The most distinctive residue of this site is a tryptophan, the only one in the target, sitting in the loose tail that follows its last helix. The target is the bacterial UPF0235 protein Thena_0803, and the binder is a three-helix minibinder. Everything said here about structure and binding comes from computer prediction; nobody has measured any of it.

Target sequence: MDYKIELKVTPNAKKESIEIKDGKIYCKVSAPPEDGKANRRVIELISEFFDCKRKDVEIFSGEKSKNKILLIKSENIFKKIKGWEQ

Starting binder sequence: SVAEQTAEIRELFRILIARHRRIRREVRREGRLSRELARAYRQFERDMRQGSAKLRRLFREGAPPEEQMAVAVLIFASQIAFKQTLREARRRA

Predicted starting complex, target first:
């Protein structure tokens, strides 16, 4: 089962981070917004954060917007939640 | 099937609730929290309350499993982020 997550992206950040607040994910990347650079870095950070493969994360909408919806493809998130290290 | 997917998400929710309780125990064992960690913990608790209430409502309403799962993932993300913050605070202690 695939699912969508909403996030706000800040490109050109001095420090990279992922924060959750009020039901939304805020992602800061150091990469610039041009030529898909920030988008590629967002996919990398999100996949590392959830411990899933980059190919399982794609931009569903908002490729040219700071407000994006990502699609996470995979039943693997069920396994990640069940087996996540405490 | 929709019923099977909903049942799996209910199981994930039980796991997330249990993990929230374990995180609370970890925080109690920390004793006094720095101002920064206490702020992060208050935000985490707010996100857990809001996420749990929303997921329960979606179950009651028979919402599509995709919507249920999106909320479960946000709850999970909040737990990941807070545990990283807690680990960083312990490393500096």
């Amino acid at each position: 089962m695939d699912y969508k997550i909403e996030l706000k992206v800040t490109p050109n950040a001095k420090k990279e981070s992922i924060e959750i607040k009020d039901g939304k994910i805020y992602c800061k990347v150091s990469a610039p917004p041009e030529d898909g650079k920030a988008n590629r870095r967002v996919i990398e950070l999100i996949s590392e954060f959830f411990d899933c493969k980059r190919k399982d994360v794609e931009i569903f909408s908002g490729e040219k917007s700071k407000n994006k919806i990502l699609l996470i493809k995979s039943e693997n998130i069920f396994k990640k939640i069940k087996g996540w290290e405490q | 099937s929709v019923a099977e997917q909903t049942a799996e998400i209910r199981e994930l929710f039980r796991i997330l609730i249990a993990r929230h309780r374990r995180i609370r125990r970890e925080v109690r064992r920390e004793g006094r929290l720095s101002r920064e960690l206490a702020r992060a913990y208050r935000q985490f608790e707010r996100d857990m309350r809001q996420g749990s209430a929303k997921l329960r409502r979606l179950f009651r309403e028979g919402a599509p499993p995709e919507e249920q799962m999106a909320v479960a993932v946000l709850i999970f993300a909040s737990q990941i982020a807070f545990k990283q913050t807690l680990r960083e605070a312990r490393r500096r202690a």

That tryptophan is Trp84. Beside it, the target offers a greasy patch built from Phe49 and Phe50 on one helix and Ile77, Phe78 and Ile81 on another, with Tyr3, Ile5, Ile20 and Ile25 on neighbouring strands. Lysines such as Lys80 and Lys82 ring the patch, while Asp22 and Glu85 add negative charge. The binder covers this surface mainly with helix 1 and helix 3, and helix 2 reaches the loop around the target's Asp22. Each variant below is built on the reference, the best design so far, and its swaps are kept only if it replaces that reference.

### Variant 1: L16F + R87Y

Binder Leu16, on helix 1, rests against the target's Ile81. Binder Arg87, near the end of helix 3, only grazes the target's Glu85 and Gln86. The variant puts an aromatic ring at each position.

Predicted affinity stays about level, and the starting design remains the reference. Phe16 still sits against target Ile81, while Tyr87 finds no lasting partner. Elsewhere, binder Glu11 and Arg22 form salt bridges with target Lys82 and Glu85. The likely reason for so little change is that one greasy side chain replaces another at position 16.

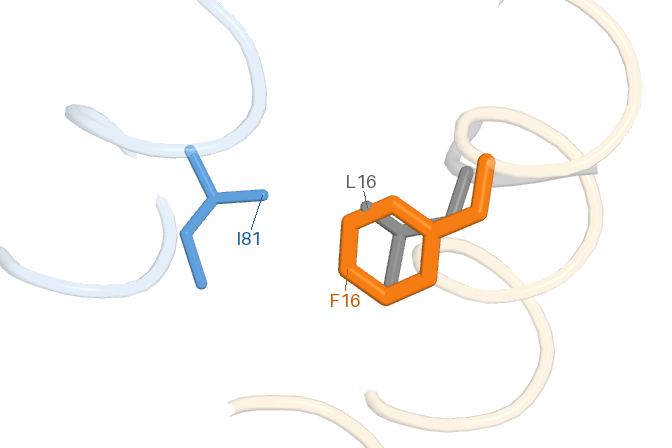
Close-up of L16F, with the old side chain in gray, the new one in orange and the target's Ile81 in blue. In every panel, a dashed line is a polar contact in that particular model; the discussion ignores those that don't recur across predictions.

### Variant 2: A70K + A77V + S78I

All three positions are on helix 3 of the binder. Ala77 lies against the target's Ile20, Phe49 and Phe50; Ala70 lightly touches target Lys4, and Ser78 lightly touches target Ile20. The swaps bring in one charged side chain and two bulkier greasy ones.

Predicted affinity falls a long way, so the reference stands. Yet the new side chains do make contacts: Lys70 pairs with target Glu6, Val77 adds target Ile25, and Ile78 presses on target Ile20. Meanwhile binder Asp47 loses its hydrogen bond to the backbone of target Asp22, and binder Ile80 leaves target Phe50. Added bulk may be pushing a close-fitting helix out of place, though the three swaps cannot be separated.

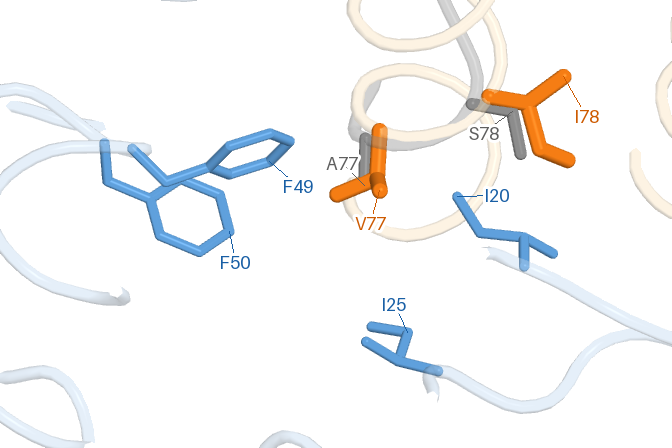
Close-up of A77V and S78I beside the target's Ile20, Ile25, Phe49 and Phe50.

### Variant 3: E8P + Q50N + V73A

Binder Glu8, on helix 1, lies along the target's Phe78. Gln50, on helix 2, brushes target Asp22, and Val73, on helix 3, fills space between target Tyr3 and Phe50. The variant places proline, asparagine and alanine there.

This time predicted affinity falls, and the reference is unchanged. Pro8 still meets target Phe78, but Asn50 has no steady contact and Ala73 keeps only target Tyr3. Binder Arg19 also loses its hydrogen bond to the backbone of target Ile81. Proline fits poorly inside a helix, which may contribute, but so may the smaller side chain at 73.

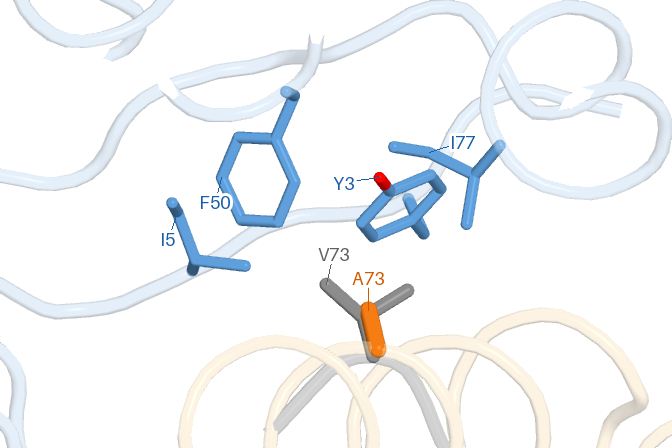
Close-up of V73A near the target's Tyr3, Ile5, Phe50 and Ile77.

### Variant 4: I15L + K83M

Binder Ile15, on helix 1, rests on the target's Lys82. Binder Lys83, on helix 3, lies against target Trp84. One swap trades a greasy side chain for another of the same size; the other removes a positive charge.

Predicted affinity rises, and this variant becomes the reference, carrying both swaps forward. Leu15 now reaches target Ile81, Lys82 and Glu85, whereas Met83 has no steady contact in this model. Some older contacts disappear too, including the Arg19 hydrogen bond to the backbone of target Ile81. Taking a positive charge away from a lysine-rich part of the target may help, but the pair does not show which swap matters.

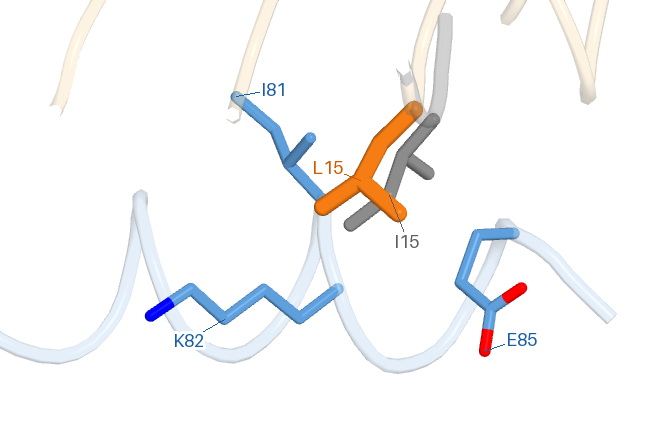
Close-up of I15L with the target's Ile81, Lys82 and Glu85.

### Variant 5: A77G + Q84L

Binder Ala77 returns, still set against the target's Ile20, Phe49 and Phe50. One turn or so further along helix 3, binder Gln84 rests on target Phe49. Glycine strips the side chain from the first position, and leucine makes the second greasy.

There is no real change in predicted affinity, and the reference holds. Gly77 touches its three old partners only faintly, and Leu84 has a weaker hold on target Phe49 than glutamine had. Gains elsewhere, such as binder Val73 meeting target Tyr3, may offset those losses.

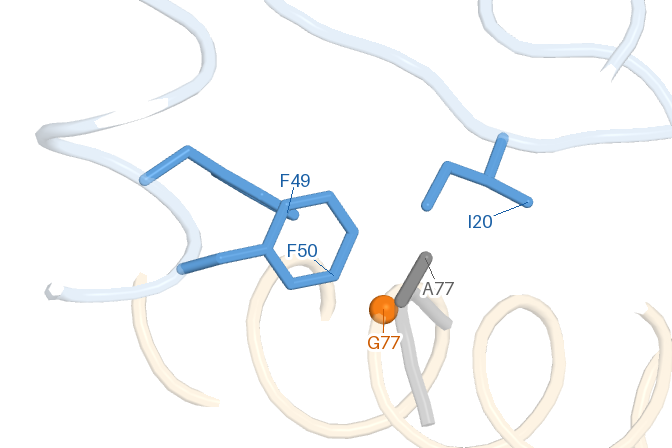
Close-up of A77G facing the target's Ile20, Phe49 and Phe50.

### Variant 6: Q43Y + F76D + Q84E

Binder Phe76, on helix 3, is in the greasy patch against the target's Phe50 and Ile81. Gln43, on helix 2, lightly touches target Ile20, Lys21 and Asp22, and Gln84 rests on target Phe49. The variant introduces tyrosine at 43 and acids at 76 and 84.

The drop in predicted affinity is large; the reference is kept. Asp76 merely skims target Phe50, Ile77 and Ile81, while Tyr43 and Glu84 have no steady target contact. A charged side chain is a poor match for the greasy surface around position 76, which probably accounts for part of the loss, although three swaps arrive together.

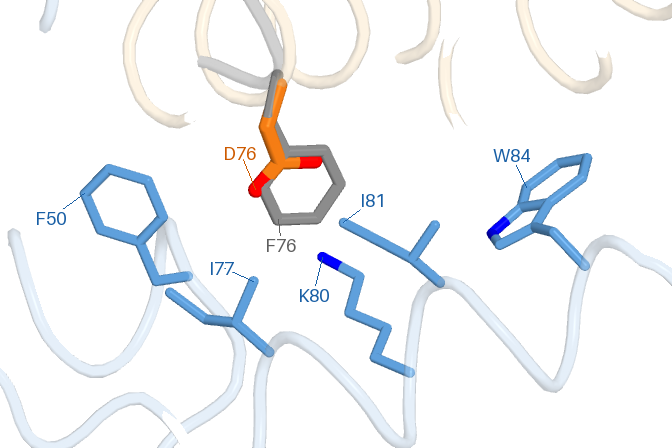
Close-up of F76D among the target's Phe50, Ile77, Lys80, Ile81 and Trp84.

### Variant 7: D47N + L74M + T85A

Binder Asp47, on helix 2, hydrogen-bonds to the backbone of the target's Asp22, but its negative charge also sits near that residue's own. Leu74, on helix 3, packs against target Gly23 and Ile25. Binder Thr85 touches nothing on the target. Asparagine, methionine and alanine take their places.

Predicted affinity rises, so all three swaps enter the reference. Asn47 now hydrogen-bonds to the backbone of target Ile20 and rests on that residue. Met74 spreads over target Ile5, Ile20, Gly23, Lys24 and Ile25; Ala85 remains without contact. Losing the clash of like charges near target Asp22 is a plausible gain, but it is not isolated from the broader reach of Met74.

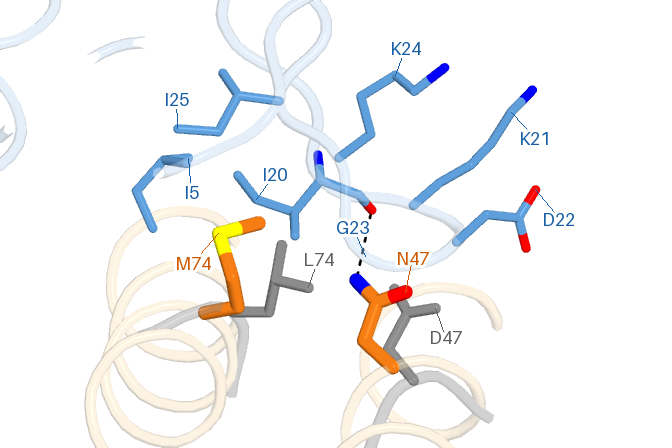
Close-up of L74M and D47N with the target's Ile5, Ile20, Lys21, Asp22, Gly23, Lys24 and Ile25.

### Variant 8: L12M + L15I

Both positions face the target from helix 1. Binder Leu12 touches the target's Phe78, Ile81 and Lys82, and binder Leu15 touches target Lys82 and Glu85. Methionine and isoleucine keep both positions greasy.

Predicted affinity ends up about where it was, leaving the reference in place. Met12 holds target Phe78 and Ile81 but drops Lys82; Ile15 keeps its partners and adds target Ile81. Since the new side chains are close to the old in size and greasiness, a flat result is unsurprising.

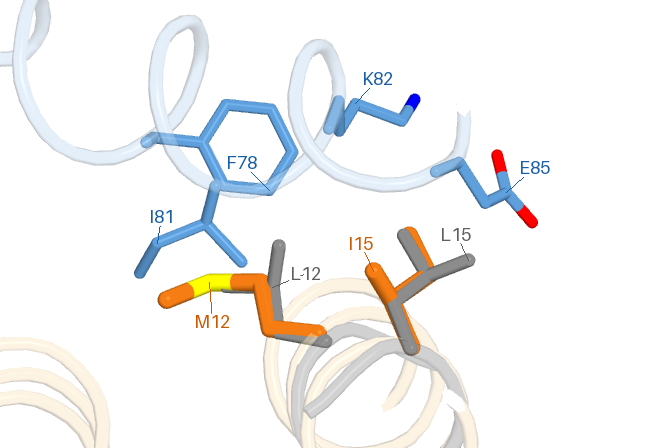
Close-up of L12M and L15I near the target's Phe78, Ile81, Lys82 and Glu85.

### Variant 9: E8K + L15F

Helix 1 changes again. Binder Glu8 lies against the target's Phe78, and Leu15 against target Lys82 and Glu85. The first swap reverses a charge, and the second brings in an aromatic ring.

The prediction shows no clear shift in affinity, and the reference stays put. Lys8 still covers target Phe78, while Phe15 keeps target Lys82 and lets Glu85 go. Binder Glu11 gains a salt bridge with target Lys82. The greasy stretch of a lysine side chain can lie against a phenylalanine, which may be why the charge reversal at position 8 costs so little here.

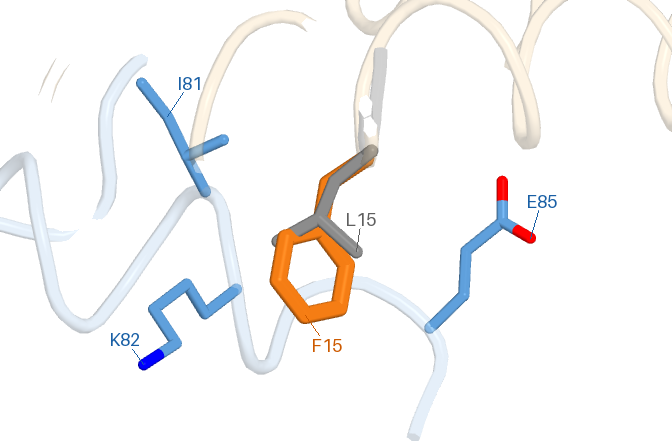
Close-up of L15F with the target's Ile81, Lys82 and Glu85.

### Variant 10: I75L + F76W

Binder Phe76 packs against the target's Phe50, Ile77, Ile81 and Trp84. Its neighbour on helix 3, Ile75, makes no steady target contact. The variant sets leucine at 75 and tryptophan at 76.

Predicted affinity rises, and both swaps are carried into a new reference. Trp76 keeps target Phe50, Ile81 and Trp84, adds Lys80 and gives up Ile77; Leu75 still touches nothing on the target. On helix 1, binder Ile9 meets target Phe78, Glu11 pairs with target Lys82, and Arg19 hydrogen-bonds to the backbone of target Ile81. The larger aromatic surface of tryptophan suits this greasy, lysine-edged pocket and is the likelier source of the gain, though Leu75 is not tested apart from it.

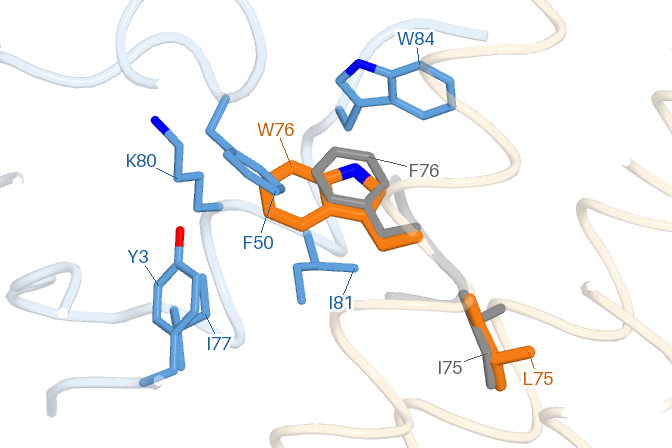
Close-up of F76W and I75L with the target's Tyr3, Phe50, Ile77, Lys80, Ile81 and Trp84.

### Variant 11: L15E + M69F + R87Q

In the reference, binder Leu15 rests on the target's Lys82, and binder Met69, early in helix 3, covers target Ile77 and Phe78. Arg87 barely meets target Glu85 and Gln86. Glutamate, phenylalanine and glutamine replace them.

Predicted affinity falls, and the reference survives. Phe69 actually reaches further than methionine, touching target Met1, Tyr3, Ile77 and Phe78, while Gln87 has no steady contact. Glu15, however, lies near target Glu85, and repulsion between those two negative charges may explain some of the loss.

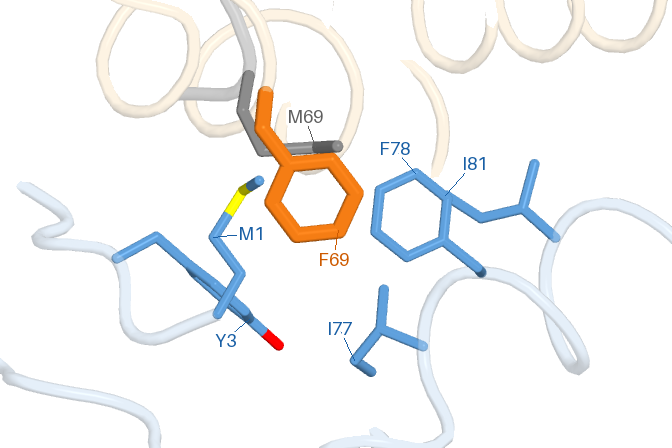
Close-up of M69F with the target's Met1, Tyr3, Ile77, Phe78 and Ile81.

### Variant 12: R19F + Q50L

Binder Arg19, on helix 1, does two jobs: it hydrogen-bonds to the backbone of the target's Ile81 and Lys82, and it packs on target Trp84. Gln50, on helix 2, just brushes target Asp22. Both polar side chains become greasy.

The result is a fall in predicted affinity, with no change of reference. Phe19 stays on target Trp84 and adds Glu85, but its side chain cannot make the hydrogen bonds that arginine made, a likely cost. Leu50 has no steady contact, and the salt bridge between binder Glu11 and target Lys82 is also gone.

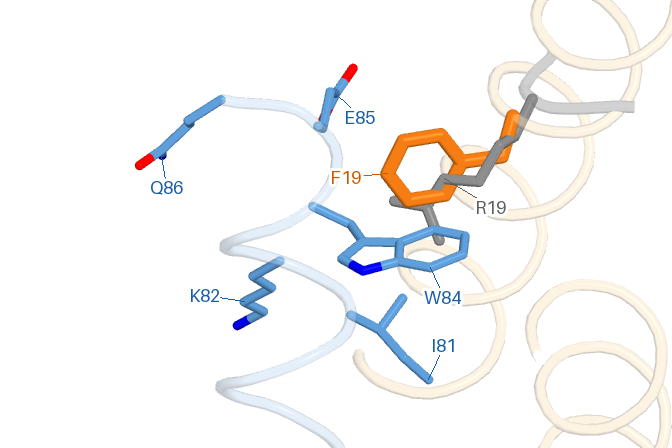
Close-up of R19F beside the target's Ile81, Lys82, Trp84, Glu85 and Gln86.

### Variant 13: R19D + A70L + A81S

Arg19 is changed once more, from the same hydrogen bonds and the same packing on the target's Trp84. On helix 3, binder Ala70 lightly touches target Lys4, and Ala81 packs on target Phe49. The new residues are aspartate, leucine and serine.

Predicted affinity falls far below the reference, which stays. Asp19 still touches target Trp84 but makes neither backbone hydrogen bond. Leu70 has only faint contacts, with target Tyr3, Lys4 and Ile5, while Ser81 stays on target Phe49 and hydrogen-bonds to the backbone of target Ile18. The shorter, oppositely charged side chain at 19 is a reasonable suspect, not a proven one.

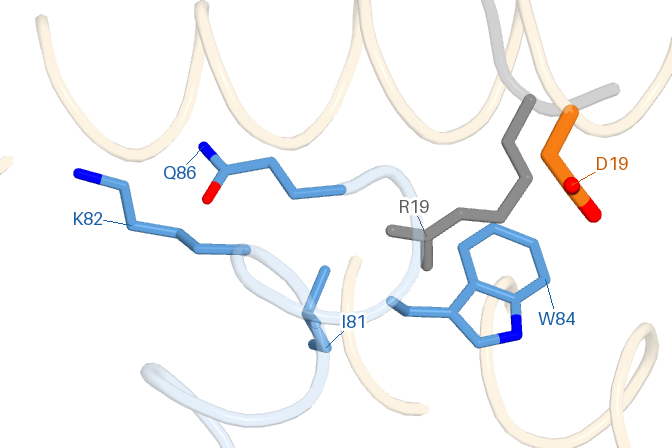
Close-up of R19D with the target's Ile81, Lys82, Trp84 and Gln86.

### Variant 14: W76F + S78A + A81L

Binder Trp76 sits against the target's Phe50, Lys80, Ile81 and Trp84. Ser78 grazes target Ile20, and Ala81 rests on target Phe49. This variant returns phenylalanine to 76, trims 78 and enlarges 81.

Predicted affinity falls, and the reference keeps its tryptophan. Phe76 holds all the old partners and adds target Ile77; Leu81 reaches target Glu19 and Ile20 as well as Phe49; Ala78 is as slight a contact as serine. Those direct contacts do not explain the fall. A smaller aromatic surface at 76 may matter, and helix 1 also loses its Glu11 salt bridge with target Lys82.

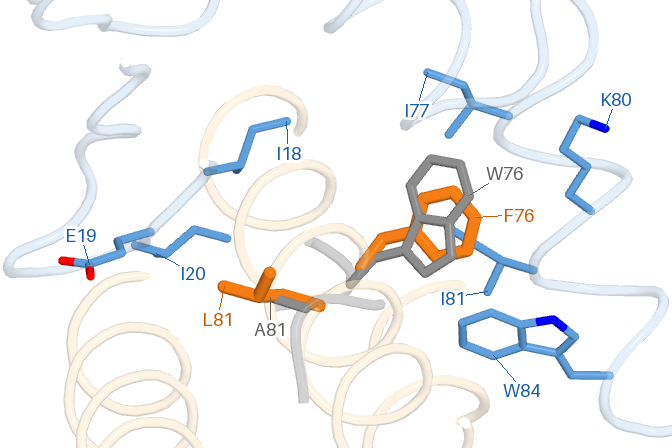
Close-up of W76F and A81L with the target's Ile18, Glu19, Ile20, Ile77, Lys80, Ile81 and Trp84.

### Variant 15: L15V + M74H

Binder Leu15 touches the target's Lys82. Binder Met74 runs over target Ile20, Gly23, Lys24 and Ile25. Valine shortens the first, and histidine makes the second polar.

Predicted affinity is about the same, so the reference does not change. Val15 keeps target Lys82. His74 loses target Ile20 and Ile25 but hydrogen-bonds to the backbone of target Gly23, and that polar contact may make up for the greasy ones.

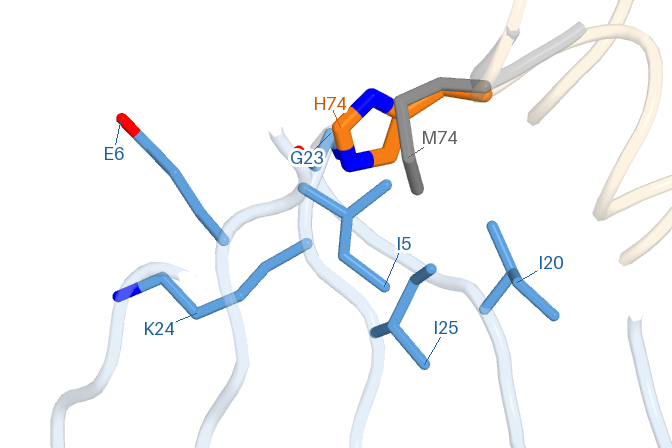
Close-up of M74H near the target's Ile5, Glu6, Ile20, Gly23, Lys24 and Ile25.

### Variant 16: E8Q + A81P

Binder Glu8 covers the target's Phe78 from helix 1, and binder Ala81 meets target Phe49 from helix 3. Glutamine removes a charge at 8, and proline goes in at 81.

Predicted affinity drops steeply, and the reference stands. Both new residues still touch their old partners, so local contact is no guide to the result. Proline tends to disrupt a helix, and position 81 is on one that carries much of the interface; that is the likeliest cause.

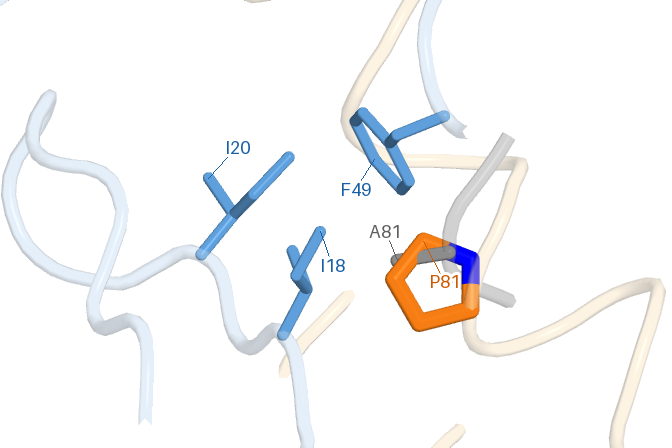
Close-up of A81P near the target's Ile18, Ile20 and Phe49.

### Variant 17: L12F + M74F + A81L

Binder Leu12 rests on the target's Ile81, Met74 on target Ile20, Gly23, Lys24 and Ile25, and Ala81 on target Phe49. All three become larger or more rigid greasy residues.

Predicted affinity falls, leaving the reference as it was. Phe12 gains target Ile77 and Phe78, and Leu81 gains target Glu19 and Ile20, but Phe74 retains only target Ile20 and Gly23. Binder Ile9, Glu11 and Arg19 lose contacts on helix 1. Perhaps the extra bulk disturbs how the helices sit together; no single swap can be blamed.

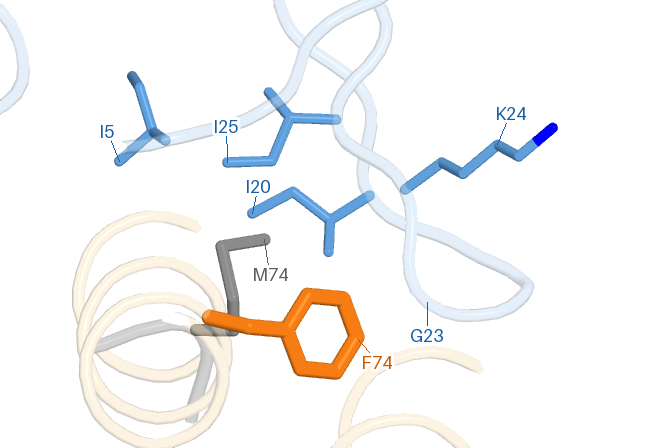
Close-up of M74F with the target's Ile5, Ile20, Gly23, Lys24 and Ile25.

### Variant 18: M69K + Q79M

Binder Met69 covers the target's Ile77 and Phe78, and binder Gln79 lies against target Trp84. Lysine puts a charge at the first position, and methionine makes the second greasy.

Predicted affinity falls, and the reference is retained. Lys69 turns to target Met1 and Tyr3 and hydrogen-bonds to the backbone of target Asp2, abandoning Ile77 and Phe78. Met79 stays on target Trp84. A charged side chain is a weak substitute for methionine on that greasy pair, which probably contributes.

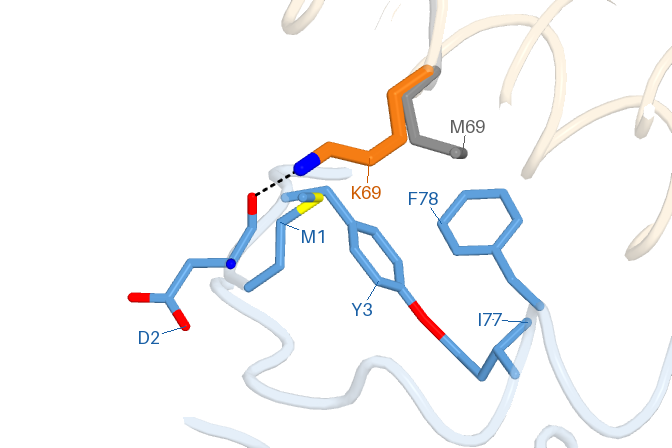
Close-up of M69K with the target's Met1, Asp2, Tyr3, Ile77 and Phe78.

### The design that remains

The overall best is variant 10, which carries I15L + K83M, D47N + L74M + T85A and I75L + F76W. Its predicted affinity is far above that of the starting design, and its interface is modelled with confidence.

Final binder sequence: SVAEQTAEIRELFRLLIARHRRIRREVRREGRLSRELARAYRQFERNMRQGSAKLRRLFREGAPPEEQMAVAVMLWASQIAFMQALREARRRA

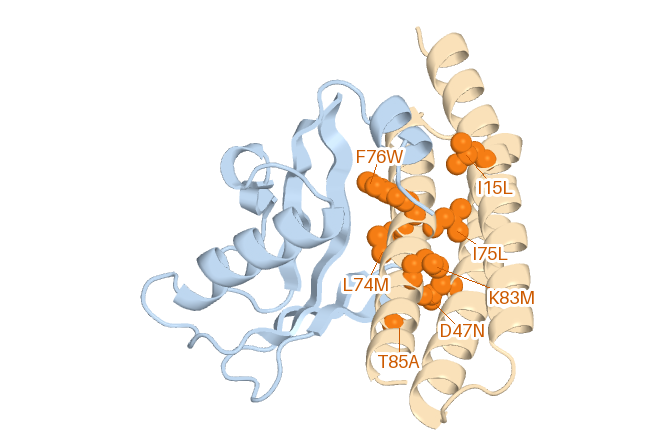
The whole final complex, with the target in pale blue, the binder in pale orange and the side chains that differ from the start as orange spheres.

### What this target wants from a binder

The predictions favor a large aromatic side chain at binder position 76, against the target's Phe50, Lys80, Ile81 and Trp84. Tryptophan does best there, phenylalanine comes in lower, and aspartate fares very badly, though other swaps accompany each. Position 19 favors arginine, which can both hydrogen-bond to the backbone of target Ile81 and Lys82 and cover Trp84; the phenylalanine and aspartate variants both fall.

Position 15 is tolerant as long as it stays greasy: leucine, isoleucine, valine and phenylalanine all appear in variants that hold level, while glutamate near target Glu85 is in one that falls. Position 69 seems to want methionine over target Ile77 and Phe78. Position 74 accepts methionine or histidine beside target Gly23, with phenylalanine less promising. At 47, neutral asparagine looks preferable to aspartate near target Asp22.

Along helix 3, small residues are the safer choice at 77 and 81, where the helix runs close to target Phe49. Glycine at 77 is tolerated, but variants with bulk at either position, or proline at 81, all fall. Proline at 8 also belongs to a losing variant, so helix breakers are best avoided. One loose end is binder Arg92, whose positive charge lies near target Lys15; no variant tests it. More contacts alone are no promise of stronger predicted binding, since several variants gain them and still fall.